# Fitting a minibinder to an ImmA/IrrE family metallo-endopeptidase

A surface of strands and loops poses a mixed chemical problem. Its hydrophobic side chains favor burial, while its backbone groups and charges need new partners once water is displaced. The site studied here, on an ImmA/IrrE family metallo-endopeptidase from Zhihengliuella, presented all three to a 63-residue helical minibinder.

Target sequence: MLVKEAAKLDAEQVLNTYWDGNFPVDVNGIAKKMGVEVFDSILASDISGYIVKRPGEPAEIHVATDHVPTRKRFTVAHELGHFVERTTRAGDDDFGYVEKRGGKRTLQEFYADEFAGHVLMPQKDVDKMGREGKKPFEMAKAFGVSLDAMMVRLRRLHADA

Starting binder: FEGLPKEDRKELERLRRKYVRAARRGNIKKAKKYFNQAIEIILKYPGKISQITDFTKEVKKPI

This is the structural model for those sequences.
């Protein structure tokens, strides 16, 4: 199975299980339902967030406290991707990921970005908004993501078509 | 910071104390600086990334 296909399937399963169907997608609420705690923290200027999991303890997602809400939401979704990949596919209960801006080079980072895109901007709803004639900035507002994130999503979905 | 070399443990303890003080005083710029210095040490030991949460535990805020 390709990494991008795994990320899509896993995101759809998470949405089917925990999402209330409203936009913007409540990723903090989804994380809490999965037993993952979410925190604001003061981090280094080039770090958007991190996730840690220790045996016998809930996983913790930390997001940079001074990032704007759309960026925080993407960070939570990205870190939740690491949680899902580690726990459901790798069976790992002792891990940590810290992401520096511009340092994304691994398959695990690619998975987490694909996962975040599918969770925050579900393909079915992107397609529906496209059929309704919504422009990218309108979609970005509805999904609660930056215009840049929306444009990346649209390009990736178009490439898969 | 268990399992790290003694010199790194000492520096991480020092940085953690400075980080917590800066964070509680609202000095965000200093807090970020100390966090960055700590993470540069921790990143030398990939298996110890989870220890970063010992650094934030006193000042993290639940969402």
């Amino acid at each position: 199975m390709l990494v991008k296909e795994a990320a899509k399937l896993d995101a759809e399963q998470v949405l089917n299980t925990y999402w209330d169907g409203n936009f913007p997608v409540d990723v903090n609420g989804i994380a809490k339902k999965m037993g993952v705690e979410v925190f604001d923290s003061i981090l280094a200027s080039d770090i958007s967030g991190y996730i840690v999991k220790r045996p016998g303890e809930p996983a913790e997602i930390h997001v940079a406290t001074d990032h704007v809400p759309t960026r925080k939401r993407f960070t939570v979704a990205h870190e939740l991707g690491h949680f899902v990949e580690r726990t459901t596919r790798a069976g790992d209960d002792d891990f940590g990921y810290v992401e520096k801006r511009g340092g994304k080079r691994t398959l695990q980072e690619f998975y987490a970005d694909e996962f975040a895109g599918h969770v925050l901007m579900p393909q079915k709803d992107v397609d529906k908004m496209g059929r309704e004639g919504k422009k990218p900035f309108e979609m970005a507002k509805a999904f609660g993501v930056s215009l840049d994130a929306m444009m990346v999503r649209l390009r990736r979905l178009h490439a898969d078509a | 910071f268990e399992g790290l070399p003694k010199e790194d443990r000492k520096e991480l303890e020092r940085l953690r104390r400075k980080y917590v003080r800066a964070a509680r005083r609202g000095n965000i710029k200093k807090a970020k600086k100390y966090f960055n210095q700590a993470i540069e040490i921790i990143l030398k030991y990939p298996g110890k990334i989870s220890q970063i949460t010992d650094f934030t535990k006193e000042v993290k805020k639940p969402i």

Every structure and every effect on binding described here came from computation, not experiment.

At the start, the binder's first two helices met the target loop around Ile42, its third helix lay across target Tyr50 and Val52, and its tail followed the target strand from Val38 to Asp40. Each candidate was made from the running best and compared with it.

## 1. S50T and K61P

With S50T and K61P, predicted binding weakened. Binder Thr50, in the third helix, added a contact with target Phe95, but tail position 61 lost its backbone hydrogen bond to target Asp40. Proline has no amide hydrogen and restricts the backbone, so it probably disturbed the tail's pairing with the strand.

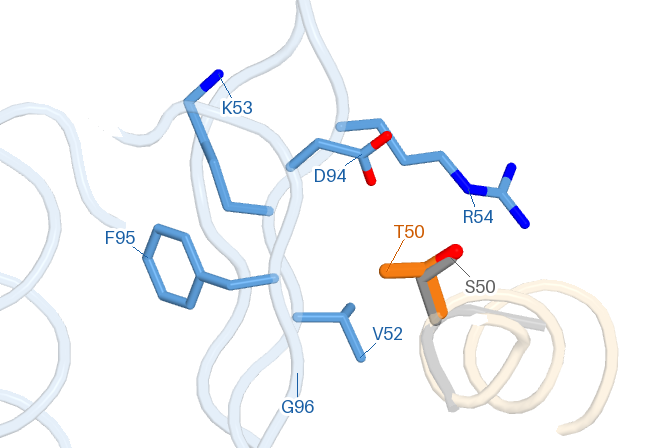
S50T near target Val52, Arg54 and Phe95, with the old side chain gray, the new one orange and target residues blue. Throughout, dashed lines are the polar contacts of just the one model drawn; a bond that most other predictions lack is treated as absent in the text.

## 2. A31K and E40D

The A31K/E40D variant's modelled grip was far looser than before. In the second helix, binder Asp40 kept the salt bridge to target Lys100, and binder Lys31 still touched target Ile42. However, binder Tyr19 lost its hold on that isoleucine, suggesting that lysine crowded a space suited to alanine.

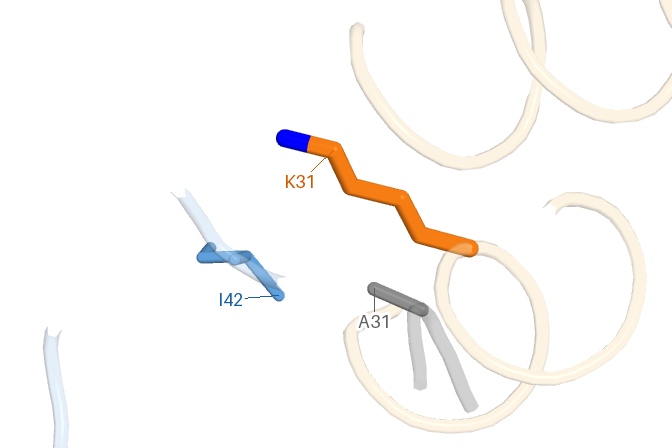
A31K beside target Ile42.

## 3. Y19W, E40Q and K60R

Modelled on the target, the Y19W/E40Q/K60R variant seemed a much weaker binder. Binder Trp19 hydrogen-bonded to the backbone of target Ile42 but lacked tyrosine's packing, and neutral Gln40 gave up the salt bridge to target Lys100. In the tail, Arg60 reproduced lysine's contacts, making the other changes likelier suspects.

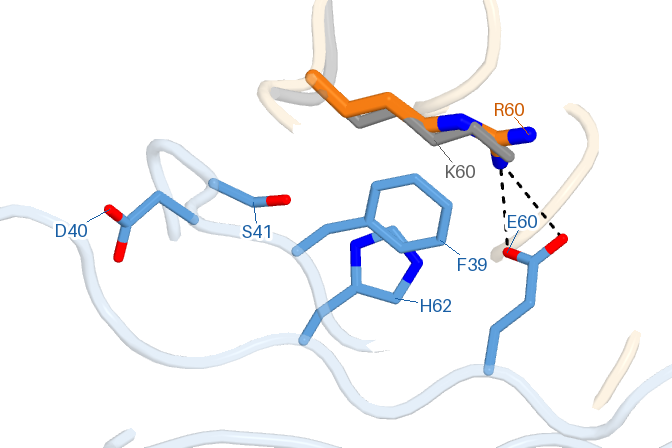
K60R among target Phe39, Glu60 and His62.

## 4. F35W, E40K and D54P

Under F35W, E40K and D54P, computed binding was worse. The larger Trp35 in the binder's second helix reached target Ile47 and Tyr50, though binder Ile39 lost contact with that isoleucine. Removing the two acids also removed salt bridges to target Lys100 and Arg54, perhaps outweighing any added packing.

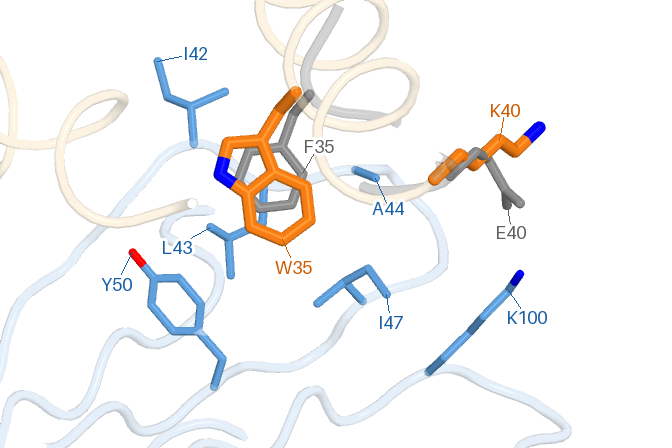
F35W and E40K with target Leu43, Ile47, Tyr50 and Lys100.

## 5. S50A and D54E

The S50A/D54E mutant left predicted binding about the same, and the starting design remained the running best. Binder Ala50 rested against target Arg54 without serine's backbone hydrogen bond, and the longer Glu54 made no lasting salt bridge to it. These polar links apparently contributed little net benefit here, or the new packing compensated.

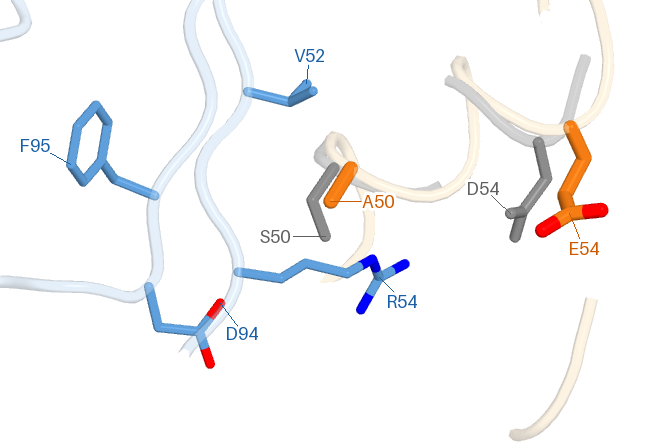
S50A and D54E near target Val52 and Arg54.

## 6. K32D, D54S and I63G

With K32D, D54S and I63G, predicted binding weakened sharply. The binder could not be placed reliably, so its new contacts were unknown. The replaced residues had supplied salt bridges to target Asp66 and Arg54 and packing along target Val38 to Asp40; removing all those side chains together plausibly cost too much.

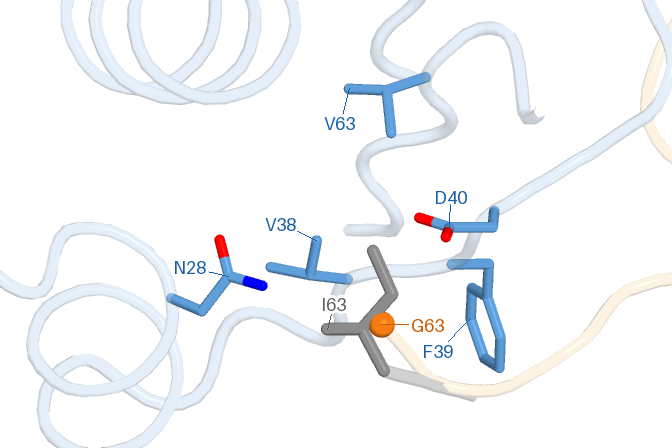
I63G with target Val38, Phe39 and Asp40.

## 7. F35Y and K61E

The F35Y/K61E variant's computed grip was much looser. Both positions kept their contacts, although binder Ile39 left target Val98 and binder Thr53 lost its hydrogen bond to target Glu60. A poorly accommodated hydroxyl or repulsion from target Asp40 was conceivable, but the contacts did not clearly explain so large a drop.

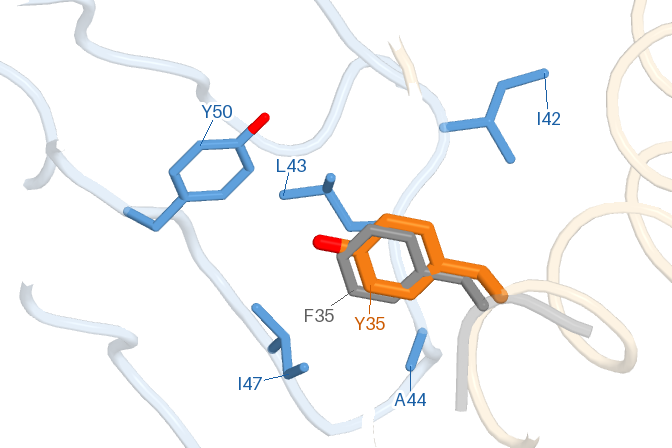
F35Y near target Leu43, Ala44 and Tyr50.

## 8. K32M, K61R and P62I

In the modelled complex, the K32M/K61R/P62I variant appeared a weaker binder. Binder Arg61 gained a salt bridge to target Asp40, and binder Ile62 stayed against target Phe39. In the second helix, Met32 lay along the target loop but could not pair with target Asp66 as lysine had, a possible source of the loss.

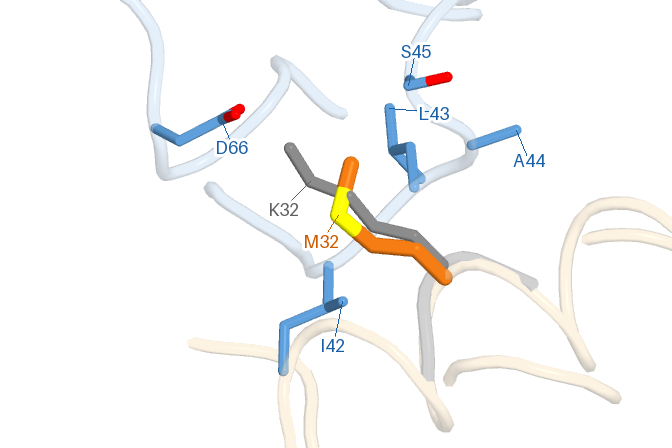
K32M beside target Leu43, Ala44, Ser45 and Asp66.

## 9. T53N

Under T53N, predicted binding was better. In the third helix, threonine had touched target Val52 and hydrogen-bonded to target Glu60. Asparagine gave up that packing but bonded to both target Tyr50 and Glu60. Its amide, both a donor and an acceptor, probably suited this polar pair. T53N was carried forward.

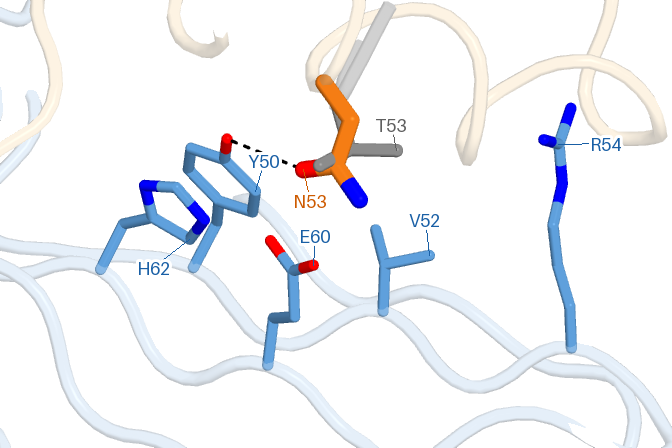
T53N among target Tyr50, Val52 and Glu60.

## 10. S50G and I63Q

The S50G/I63Q mutant showed enhanced binding in the prediction. Binder Gly50 shed serine's packing but held target Arg54 through its backbone. At the tail's tip, Gln63 preserved isoleucine's packing and backbone bond to target Val38 while adding hydrogen bonds to target Asn28 and Asp40. Either change could have helped, and both joined the running best.

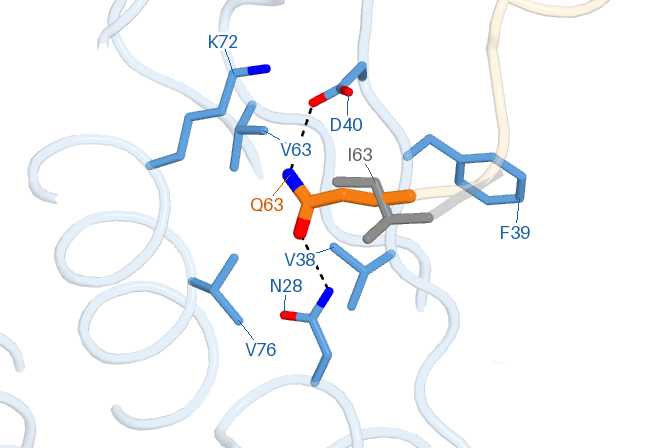
I63Q with target Asn28, Val38, Phe39 and Asp40.

## 11. Y19V

With Y19V, computed binding fell steeply. Tyrosine had reached from the first helix to cover target Ile42 and hydrogen-bond to its backbone. Valine, short and without a hydroxyl, did neither, and binder Ala31 and Lys32 also lost packing against the loop. This lone change suggested that the tyrosine anchored the region.

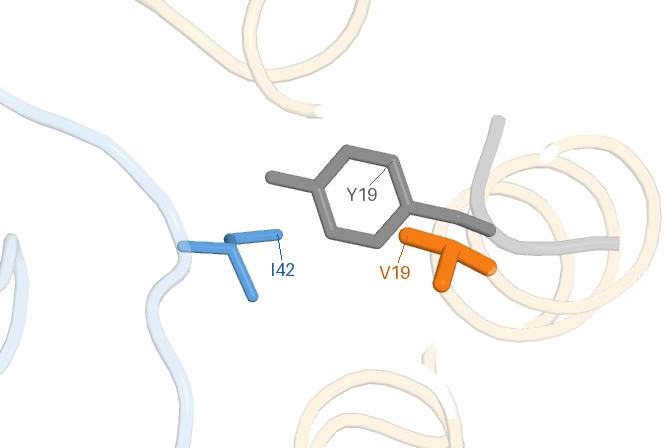
Y19V beside target Ile42.

## 12. F35W and K61G

The F35W/K61G variant's predicted grip was far looser. Binder Trp35 again reached target Ile47 and Tyr50, while binder Ile39 and Thr56 lost their respective packing against them, as though displaced. Flexible Gly61 in the tail also lost the backbone bond to target Asp40.

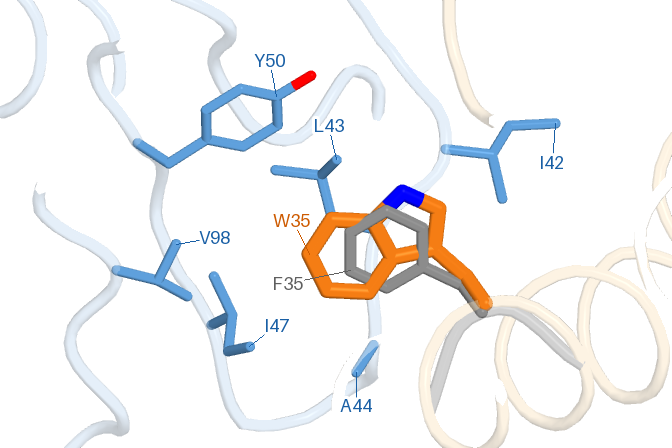
F35W among target Leu43, Ala44, Ile47 and Tyr50.

## 13. K32M and Q63E

The K32M/Q63E variant, as modelled, seemed a far weaker binder. Binder Met32 again forfeited the salt bridge to target Asp66. Binder Glu63 replaced a hydrogen-bond donor with a negative charge beside target Asp40, losing the bonds to that residue and target Asn28. Both changes probably mismatched their acidic neighbors.

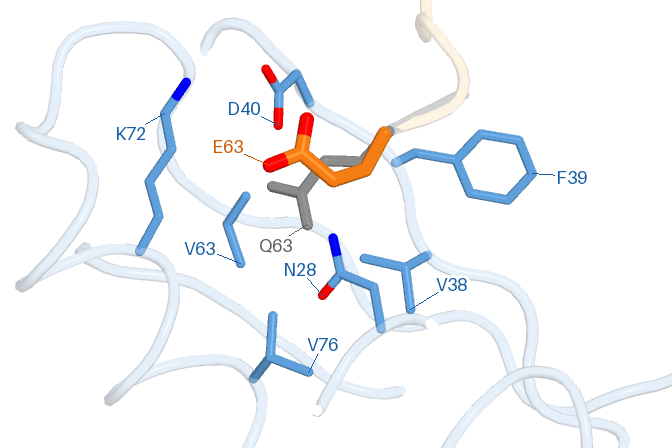
Q63E near target Asn28, Val38 and Asp40.

## 14. N36A, I52L and K61I

Under N36A, I52L and K61I, expected binding was better. Binder Ala36 largely withdrew from target Ala44, and binder Ile61 kept the backbone bond to target Asp40. In the third helix, Leu52 added a backbone hydrogen bond to target Tyr50, while binder Phe35 reached the same ring and binder Ile39 regained target Val98. The helices may have settled more snugly. All three changes were carried forward.

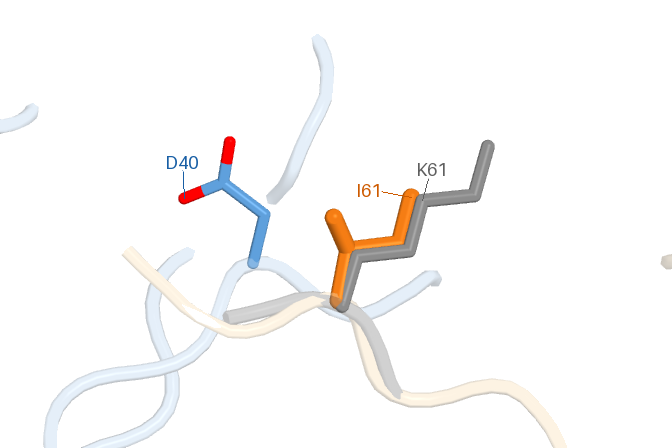
K61I beside target Asp40.

## 15. F35L, L52F and K60R

The F35L/L52F/K60R mutant had greatly diminished predicted binding. Binder Phe35 had spanned target Leu43, Ala44, Ile47 and Tyr50, whereas leucine reached only the first. Binder Phe52 gained target Val98 but lost the bond to target Tyr50, and binder Arg60 matched lysine's contacts. Poorer hydrophobic coverage was a likely contributor.

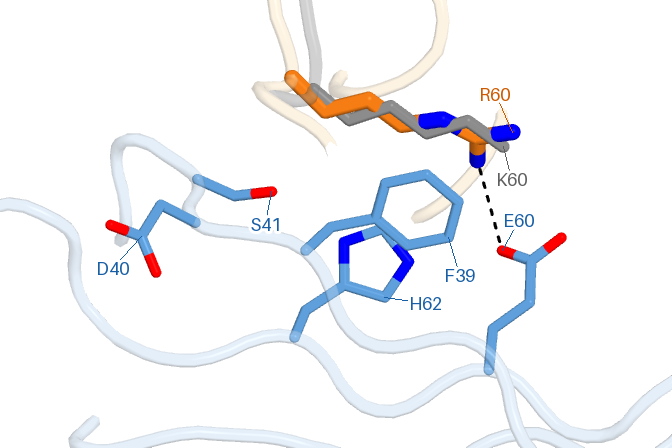
K60R with target Phe39, Glu60 and His62.

## 16. G50K and L52Q

With G50K and L52Q, modelled binding weakened greatly. Binder Lys50 added packing and a salt bridge to target Asp94, but binder Gln52 lost the backbone bond to target Tyr50, and contacts with target Tyr97 and Val98 thinned. An added charge pair apparently could not offset a poorer hydrophobic fit.

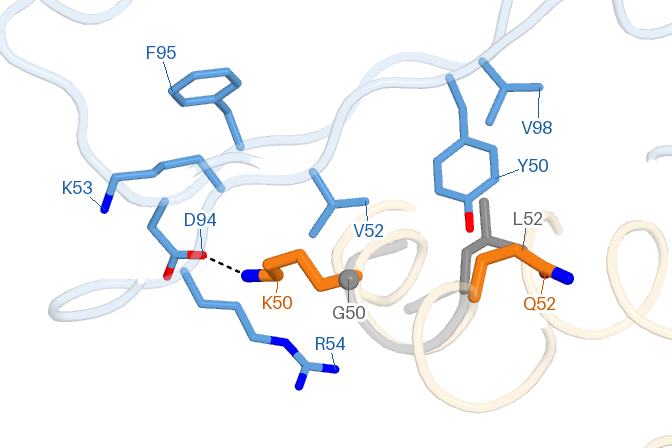
G50K and L52Q near target Tyr50, Arg54 and Asp94.

## 17. T56V and Q63L

The T56V/Q63L variant's predicted grip was about as tight as before, so the running best stood. Lacking threonine's hydroxyl, Val56 in the third helix lost the hydrogen bond to target Tyr50 and only grazed it. Binder Leu63 kept the strand packing and backbone pairing without glutamine's bond to target Asp40. Neither lost bond seemed essential.

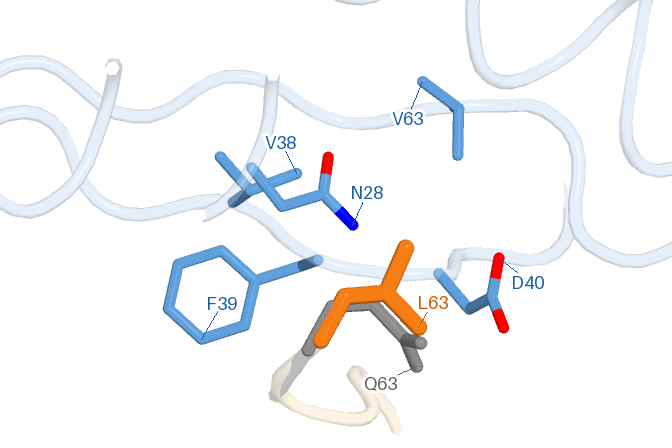
Q63L along target Val38, Phe39 and Asp40.

## 18. F35L and K60M

Modelled in the complex, the F35L/K60M variant looked a much weaker binder. Binder Leu35 again touched only target Leu43. Binder Met60 retained target Phe39 but lost target His62 and the salt bridge to target Glu60. Reduced packing and lost charge pairing may both have mattered.

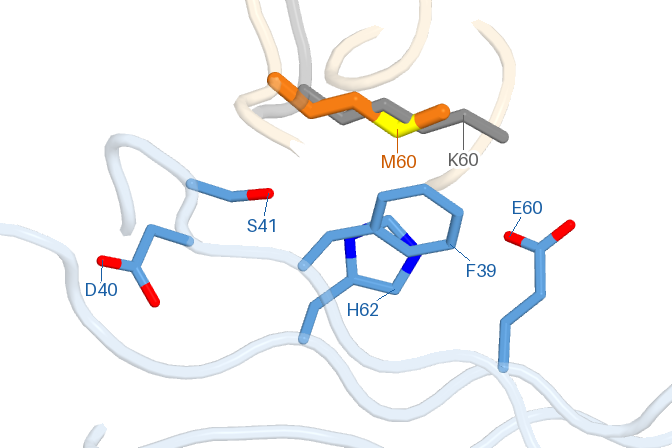
K60M among target Phe39, Glu60 and His62.

## 19. A23K and I61Y

Under A23K and I61Y, computed binding was worse. Lys23, in the first helix, pressed against target Ile42, which alanine had only brushed, and binder Tyr61 added packing against target Asp40. Binder Asn53 lost its hydrogen bond to target Tyr50, but the contacts at the changed positions did not explain the decline.

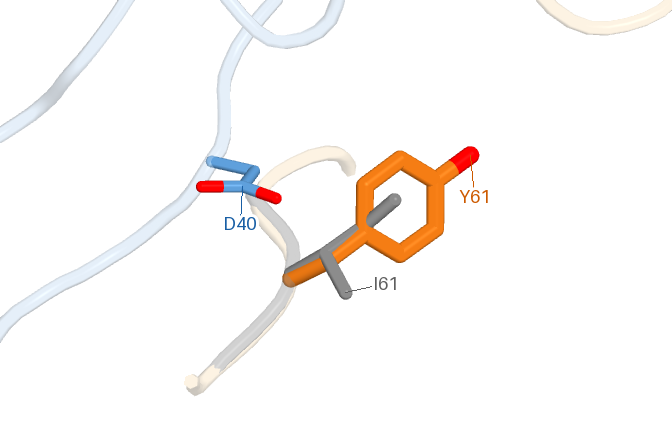
I61Y beside target Asp40.

## What the target wants from a binder

Candidate 14 was the best overall, carrying N36A, S50G, I52L, T53N, K61I and I63Q. Its interface was modelled with confidence, and its predicted binding was far better than the starting design's.

Final binder: FEGLPKEDRKELERLRRKYVRAARRGNIKKAKKYFAQAIEIILKYPGKIGQLNDFTKEVKIPQ

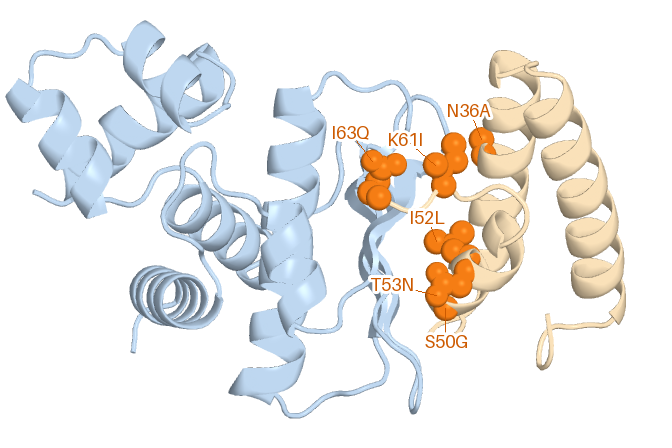
The whole final complex, with the target pale blue, the binder pale orange and side chains that differ from the start as orange spheres.

At the target's loop, the predictions favor a binder with tyrosine at 19 for packing and hydrogen bonding, a small residue at 31, lysine at 32 facing target Asp66, and phenylalanine at 35. Only the tyrosine was tested alone. Nearby, they favor keeping binder Ile39 and Glu40.

Across the target's strands, they favor a small residue at binder position 50, leucine at 52 and asparagine at 53, the last two engaging target Tyr50. In the tail, they favor lysine at 60 opposite target Glu60, backbone pairing at 61 and 63, and an uncharged side chain at 63 large enough to pack.

The predictions argue against shortening binder Tyr19 and, less directly, against resizing binder Phe35, putting proline or glycine at 61, or bringing an acid near target Asp40. They generally favor preserving the existing fit over adding contacts at its expense.